User: Which surface of this DUF309 domain-containing protein does my 67-residue minibinder cover?

Target: MTEEQNKTHHKFAVDCFNSTWELIEKEHRTAEEDLEMIHTAHASRYHWGQIGTWLEFQRGEWQISRVYSILGQGEAALFHAEAGYKISKENDMKPFDRAFACEAMARAHHVLGNTRKRDIFVRETIAVAKEIGESIDRTYVWNELSSFVPEPPTD

Starting binder: KKKKDSKDSKEDKKELEKLTKKFMRLYIGYGNDEYEATLKALNAANRAGDYKKMIEILKEFIKEMEQ

Structure prediction before any mutation:
């Protein structure tokens, strides 16, 4: 793959990730915007797949899982959360990214109504997040848990 | 000295939270730890309790990213 092809994949991976976030953060999405959100999440992950490392693969799977969780598609959310979780277990990843692998598992089980498994992965998310040395990074994890855990930890 | 925005601790805190969330979203999306130096500087300012410095770092990063 040429350097120019690599730069193009990187550009689209980043642009699609950011576009997905903009759609995720909209207070009200149309059905067309829901469909676009699915497309951009998968496009971002695809482009990372051409040039990235375990880090970008896991972050891509995390975002796809989040999209399906938002849309109430718990089985699809779990499928992608499991892909990211497998990456985190098989590679030496920083606690920040390991925590999000666990968070995605917890969130997918929450959407599915699997409260026992949700609680297991919430506890694992909290345990891994406590290994994060910097409070800014750890607070970002707490904020993500807050969307489906009533009383998440704080610093 | 001059702290024209001295009651700004509440406003600074709200702005800091907003900018930090935006930074972390962009940081995660760039992959490959590309902006690790910026995160390092931000964490150093946070440990020093220098929240106005943190806001300066975040504004510069976001301005750079939006060009």
């Amino acid at each position: 793959m040429t350097e120019e092809q690599n730069k193009t994949h990187h550009k689209f991976a980043v642009d699609c990730f950011n576009s997905t976030w903009e759609l995720i953060e909209k207070e009200h999405r149309t059905a067309e915007e829901d469909l676009e959100m699915i497309h951009t999440a998968h496009a971002s992950r695809y482009h990372w797949g051409q040039i990235g490392t375990w880090l970008e693969f896991q972050r891509g799977e995390w975002q796809i899982s989040r999209v399906y969780s938002i849309l109430g598609q718990g089985e699809a959310a779990l499928f992608h959360a499991e892909a990211g979780y497998k990456i985190s277990k098989e590679n030496d990843m920083k606690p920040f990214d390991r925590a999000f692998a666990c968070e995605a598992m917890a969130r997918a089980h929450h959407v599915l109504g699997n409260t026992r498994k949700r609680d297991i992965f919430v506890r694992e998310t909290i345990a891994v997040a406590k290994e994060i040395g910097e409070s800014i990074d750890r607070t970002y994890v707490w904020n993500e848990l807050s969307s489906f855990v009533p009383e998440p930890p704080t610093d | 000295k001059k702290k024209k925005d001295s009651k700004d601790s509440k406003e600074d805190k709200k702005e800091l939270e907003k900018l930090t969330k935006k930074f972390m979203r962009l940081y995660i999306g760039y992959g490959n730890d590309e902006y690790e130096a910026t995160l390092k500087a931000l964490n150093a300012a946070n440990r020093a309790g220098d929240y106005k410095k943190m806001i300066e770092i975040l504004k510069e990063f976001i301005k750079e990213m939006e060009q």

Expert: A mostly helical one, where the target's aromatic Phe17, Trp21, Phe96 and Tyr140 lie alongside Ile136 and the acidic Glu25, Glu134 and Asp137. The binder meets it with its first two helices and the loop between them. Every structure here, and every verdict on binding, is computed rather than measured.

User: The first step puts phenylalanine in place of the binder's Arg25, which rests on target Trp21 and forms a salt bridge with Glu25. Does the variant bind more tightly than the starting design?

Expert: No, it is predicted to bind far less tightly, so the start remains the current lead. No reliable bound arrangement emerges. Possibly a rigid ring fits poorly where the flexible arginine lies.

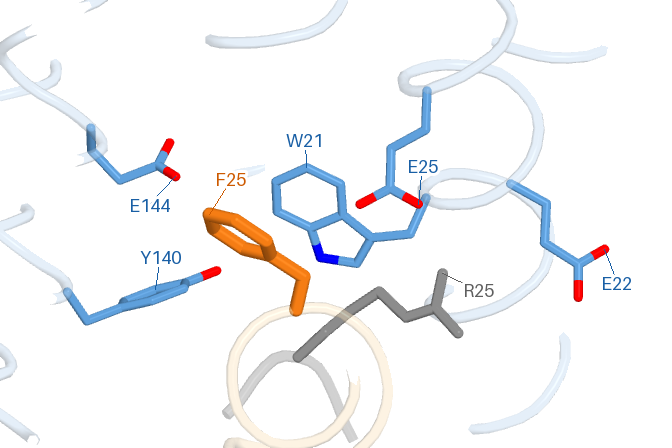
Phenylalanine (orange) in place of Arg25 (gray), overlaid on the earlier pose, with target Trp21, Glu25 and Tyr140 in blue. Each close-up shows one of several predicted models, with close polar atoms joined by dashes; a bond that most other predictions lack is treated as absent in the text.

User: Binder Ala37 has no lasting target contact. Can I order serine in place of Ala37 without worrying about losing binding?

Expert: Yes, predicted binding improves, and this becomes the current lead. Serine has no stable partner on the target either, so the contacts don't explain the gain.

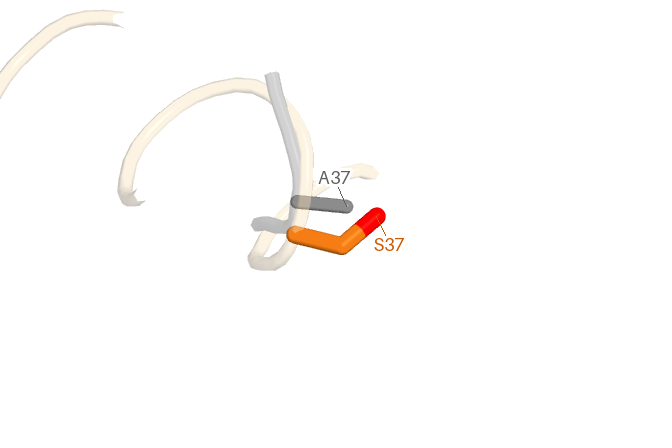
Serine in place of Ala37, with no target residue near enough to show.

User: I need a binder at least as good as the current lead. Its Leu26 grazes target Asn18, and its Glu56 has no steady contact. Does lysine in place of both clear that bar?

Expert: No, it falls far short in the predictions. Lys26 lies against target Asn18 and pairs with Glu22. Other contacts appear too, but the binder loses some with target Tyr140, His10 and Glu56. The interface may be shifting, though this step alone can't assign blame to either mutation.

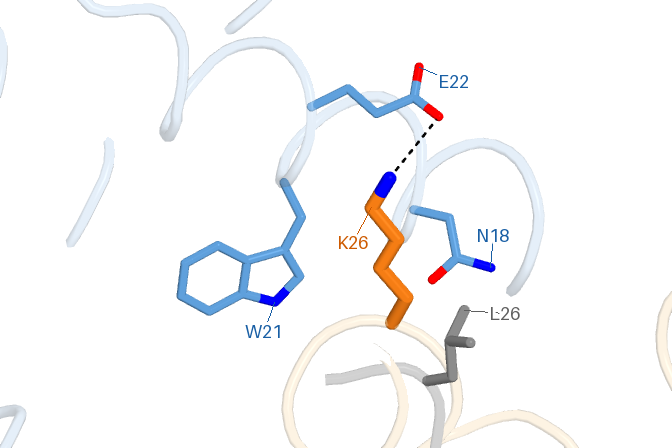
Lysine in place of Leu26, beside target Asn18, Trp21 and Glu22.

User: Is it bad news to put alanine in place of Leu16, leucine in place of Tyr30 and tyrosine in place of Asn46? Leu16 holds no target contact, Tyr30 meets target His10 and Val14, and Asn46 hydrogen-bonds to target Ser135 and touches Ile136.

Expert: No, it's good news for predicted binding, and all three carry forward. Leu30 only brushes the target, losing a backbone hydrogen bond to its His10, while Tyr46 lies across target Ser135 and Ile136. That isoleucine now meets binder Thr20 and Met24 rather than Leu42 and Met54. The repacking may help, but no mutation earns individual credit.

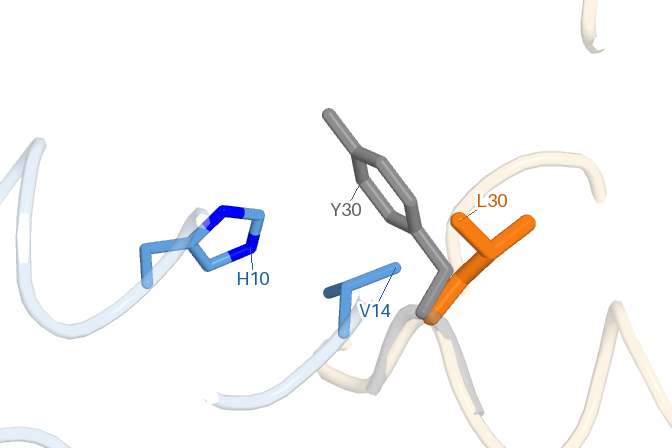
Leucine in place of Tyr30, near target His10 and Val14.

User: Binder Thr20 touches target Ile136, while binder Arg25 contacts target Trp21 and Tyr140 and pairs with Glu25 and Glu144. Would isoleucine in place of both Thr20 and Arg25 help or hurt?

Expert: Neither, really, as modelled, so the lead stays. Ile20 and Ile25 keep the contacts with target Ile136, Trp21 and Tyr140, but the salt bridges go. Nonpolar packing may matter more than charge at 25, unless Ile20 compensates.

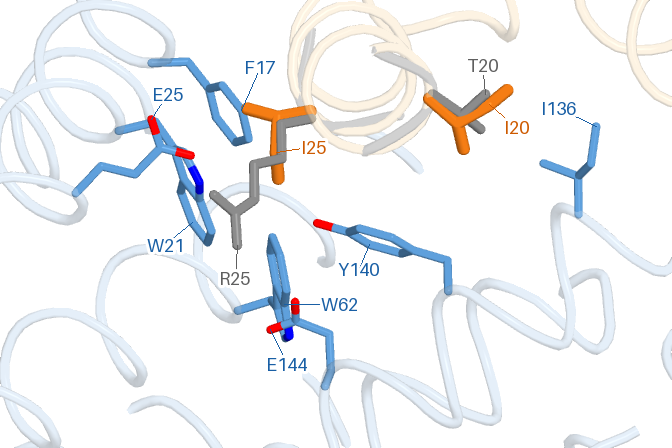
Isoleucine in place of Arg25 and Thr20, with target Trp21, Glu25, Ile136 and Tyr140.

User: Categorise lysine in place of Leu26 on its own: affinity-enhancing, affinity-reducing or affinity-neutral. The leucine now sits against target Asn18.

Expert: Strongly affinity-reducing, by prediction, so it is dropped. Lysine retains that contact and adds a backbone hydrogen bond, while binder Glu36 loses its salt bridge to target Lys94. This mutation is thus enough to do harm without the one at 56, though the contacts hardly explain so large a loss.

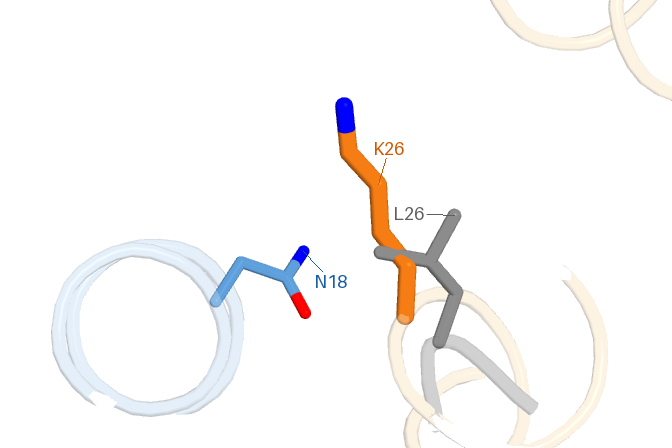
Lysine in place of Leu26, next to target Asn18.

User: Binder Met24 touches target Phe96, Ile136 and Tyr140. Binder Asn43 lies along target Glu134 to Ile136, hydrogen-bonding to that backbone and to Asp137. With tyrosine in place of both, is binding tighter than the current lead's?

Expert: No, it is predicted to be about as tight, and neither is kept. Tyr24 still meets target Phe96 and Tyr140, and both tyrosines hydrogen-bond to target Asp137. Continuing to supply that acid with a donor may be why the larger side chains are tolerated.

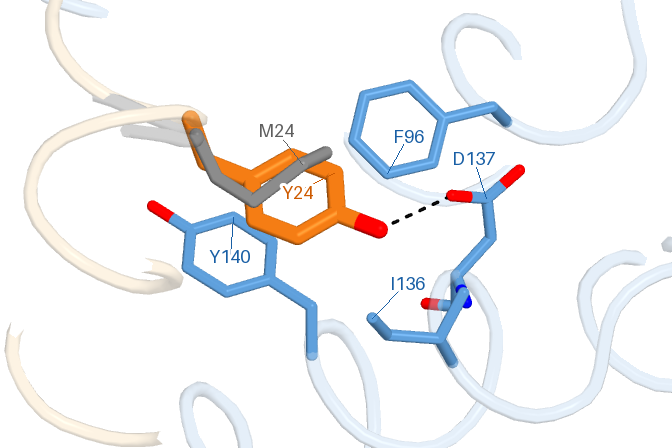
Tyrosine in place of Met24, among target Phe96, Ile136, Asp137 and Tyr140.

User: Can I safely order leucine in place of Thr20, which leans on target Ile136?

Expert: Yes, binding is expected to hold steady, leaving the lead unchanged. Leucine reaches the same isoleucine while binder Met24 loses touch with it, so one contact may simply replace another.

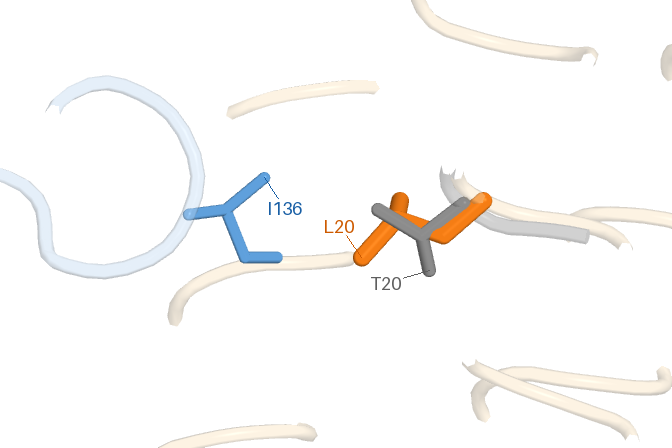
Leucine in place of Thr20, beside target Ile136.

User: This step puts glutamate in place of Asp33, glutamine in place of Leu39 and tyrosine in place of Leu42. The originals respectively pair with target Lys94, touch Asp137 and skim Ile136. Does the variant at least match the current lead?

Expert: No, its predicted binding falls far short. It has no dependable placement on the target, so there are no contacts to interpret. Replacing two leucines may disturb the second helix's packing, but the mutations can't be separated.

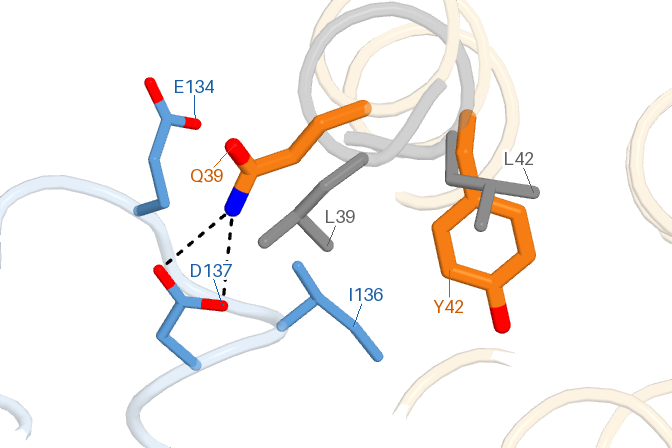
Glutamine in place of Leu39 and tyrosine in place of Leu42, with target Glu134, Ile136 and Asp137.

User: Is phenylalanine in place of Lys2, with glycine in place of Asp33, bad news? Lys2 has no regular partner, and Asp33 has that salt bridge to target Lys94.

Expert: No, the prediction is good news, and both join the current lead. Neither new residue holds onto the target. However, binder Ile28 gains target Trp62 while losing a backbone hydrogen bond to Arg59, Leu30 settles on target Val14, and Arg25 adds a backbone hydrogen bond with target Trp21. Glycine might let the loop reseat, though its effect isn't isolated.

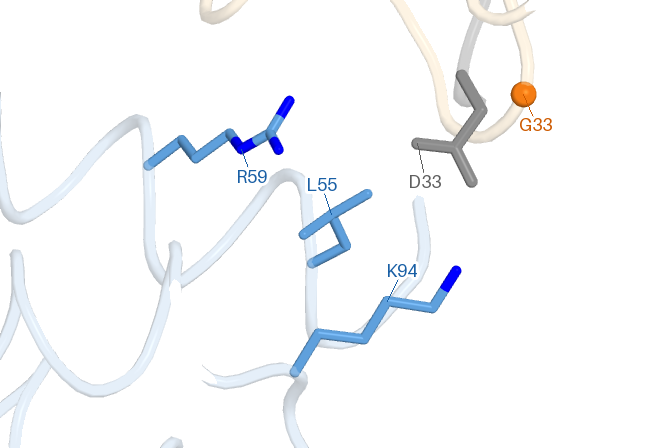
Glycine in place of Asp33, near target Leu55, Arg59 and Lys94.

User: Would tyrosine in place of Arg25 help or hurt? The arginine lies against target Trp21 and Tyr140 and pairs with Glu25.

Expert: It is predicted to hurt badly, so arginine stays. Tyrosine touches both rings and hydrogen-bonds to target Glu144, but loses Glu25. Since the isoleucine variant manages without that salt bridge, aromatic shape seems the likelier problem.

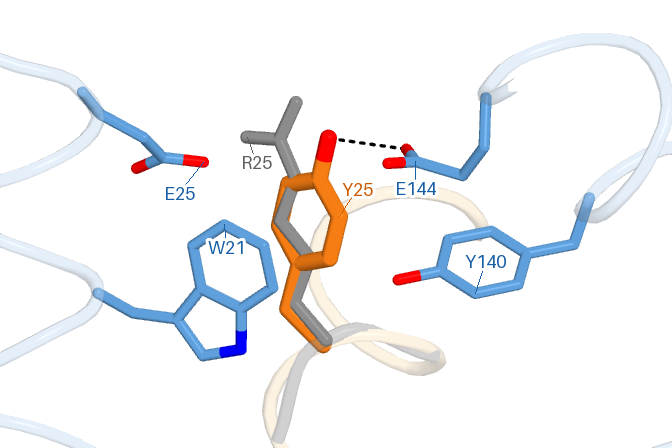
Tyrosine in place of Arg25, with target Trp21, Glu25, Tyr140 and Glu144.

User: How would you categorise glycine in place of Asn43? The asparagine touches target Glu134 and Ile136, hydrogen-bonding to the latter's backbone and to Asp137.

Expert: Sharply affinity-reducing, as computed, so it isn't kept. Glycine scarcely reaches that stretch and makes neither bond. Losing these anchors probably matters, and glycine may also loosen the helix.

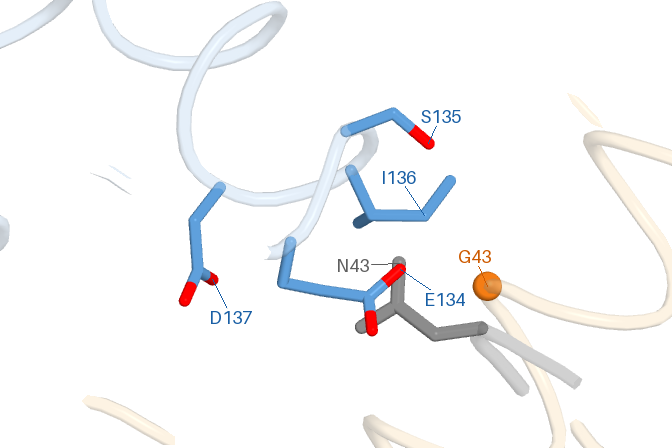
Glycine in place of Asn43, facing target Glu134 through Asp137.

User: Binder Glu34 hydrogen-bonds to target His10, as binder Asn43 does to target Asp137. Does valine in place of Glu34, with aspartate in place of Asn43, tighten binding?

Expert: No, modelled binding is far weaker, and the lead stands. Val34 lets go of target His10. Asp43 bonds to the target's backbone but not its Asp137, plausibly because a charged carboxylate can't donate a hydrogen bond and repels another acid. Either mutation could contribute.

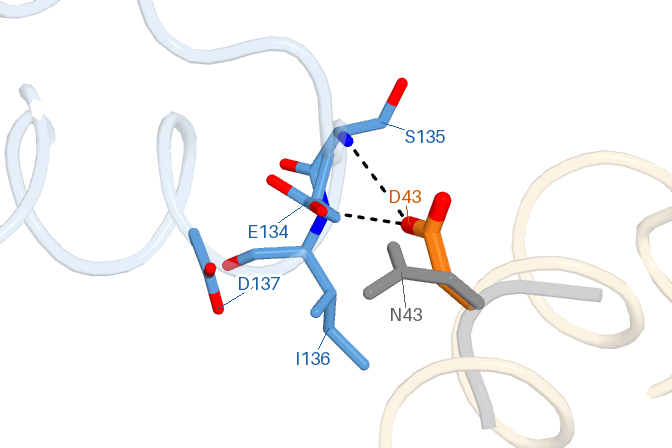
Aspartate in place of Asn43, facing target Glu134 through Asp137.

User: Can I order glutamine in place of Glu34 and glycine in place of Tyr46 without losing binding? Glu34 contacts target His10, and Tyr46 covers target Ser135 and Ile136.

Expert: No, binding is predicted to drop, so keep the current lead. Neither replacement maintains a target contact, and either loss could account for the decline.

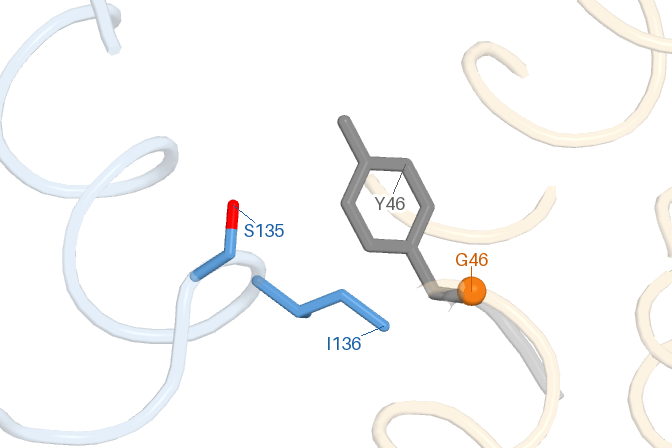
Glycine in place of Tyr46, near target Ser135 and Ile136.

User: Binder Lys21 just brushes target Tyr140 and Asn143, and binder Leu30 rests on target Val14. Does serine in place of Lys21, with lysine in place of Leu30, meet the lead's standard?

Expert: No, it is predicted to miss by a wide margin. Ser21 has no lasting contact, and Lys30 only skims target His10, Val14 and Trp48. A charge may suit that largely nonpolar patch poorly, though the serine could share the blame.

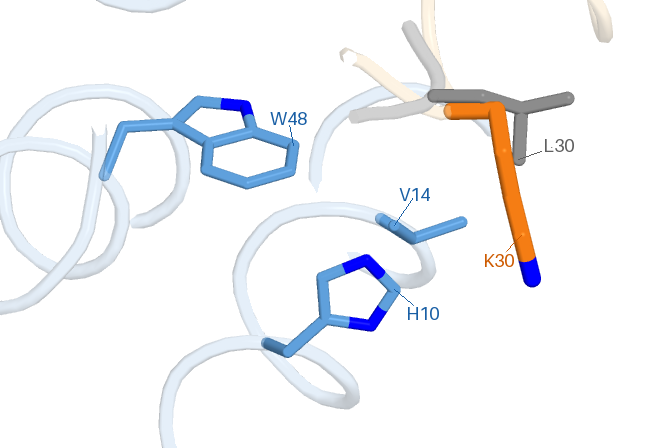
Lysine in place of Leu30, with target His10, Val14 and Trp48.

User: Take alanine in place of Leu30, glutamine in place of Leu42 and aspartate in place of Asn43. The originals respectively touch target Val14, graze Ile136 and bond to Asp137. Is that bad news?

Expert: Yes, very bad for predicted binding, and none is kept. Gln42 gains contact with target Ile136, but Ala30 hardly reaches target Val14, and Asp43 again lacks the bond to target Asp137. That casts suspicion on the aspartate, although it never appears alone.

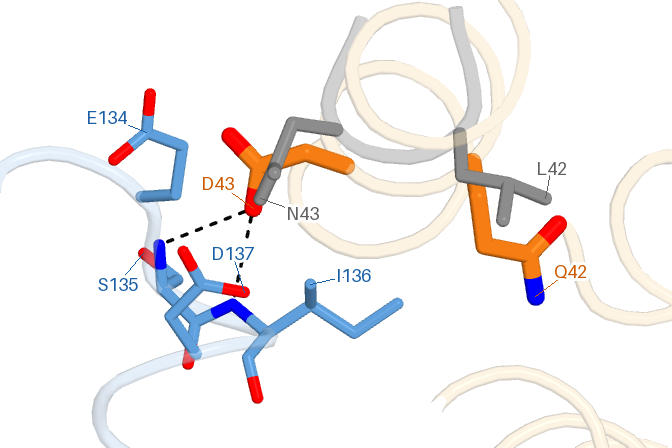
Aspartate in place of Asn43 and glutamine in place of Leu42, beside target Glu134 through Asp137.

User: Which design comes out best?

Expert: The current lead, carrying Phe2, Ala16, Leu30, Gly33, Ser37 and Tyr46. It is predicted to bind far better than the start, with a confidently modelled interface.

Final binder: KFKKDSKDSKEDKKEAEKLTKKFMRLYIGLGNGEYESTLKALNAAYRAGDYKKMIEILKEFIKEMEQ

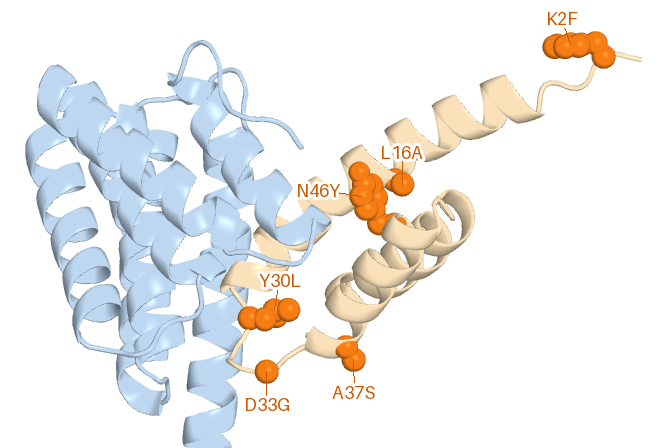
The final complex, with the target pale blue, the binder pale orange and side chains that differ from the start as orange spheres.

User: What does this target want from a binder?

Expert: The predictions favor a nonpolar center, with binder Met24 and Ile28 against target Phe96 and Tyr140, although Ile28 is never varied. Position 20 accepts larger aliphatic side chains without gain. Position 25 suits arginine, or isoleucine alongside Ile20, against target Trp21. Position 43 appears to need a hydrogen-bond donor for target Asp137.

They also favor Leu30 on target Val14, Tyr46 over target Ile136 and Gly33 in the binder's loop, though that evidence comes from combined mutations. Binder Ser37 helps on its own, without steady contact. The predictions argue against aromatic rings at 25, lysine at 26 and glycine at 43, and, less certainly, against aspartate at 43, glycine at 46 and lysine or alanine at 30.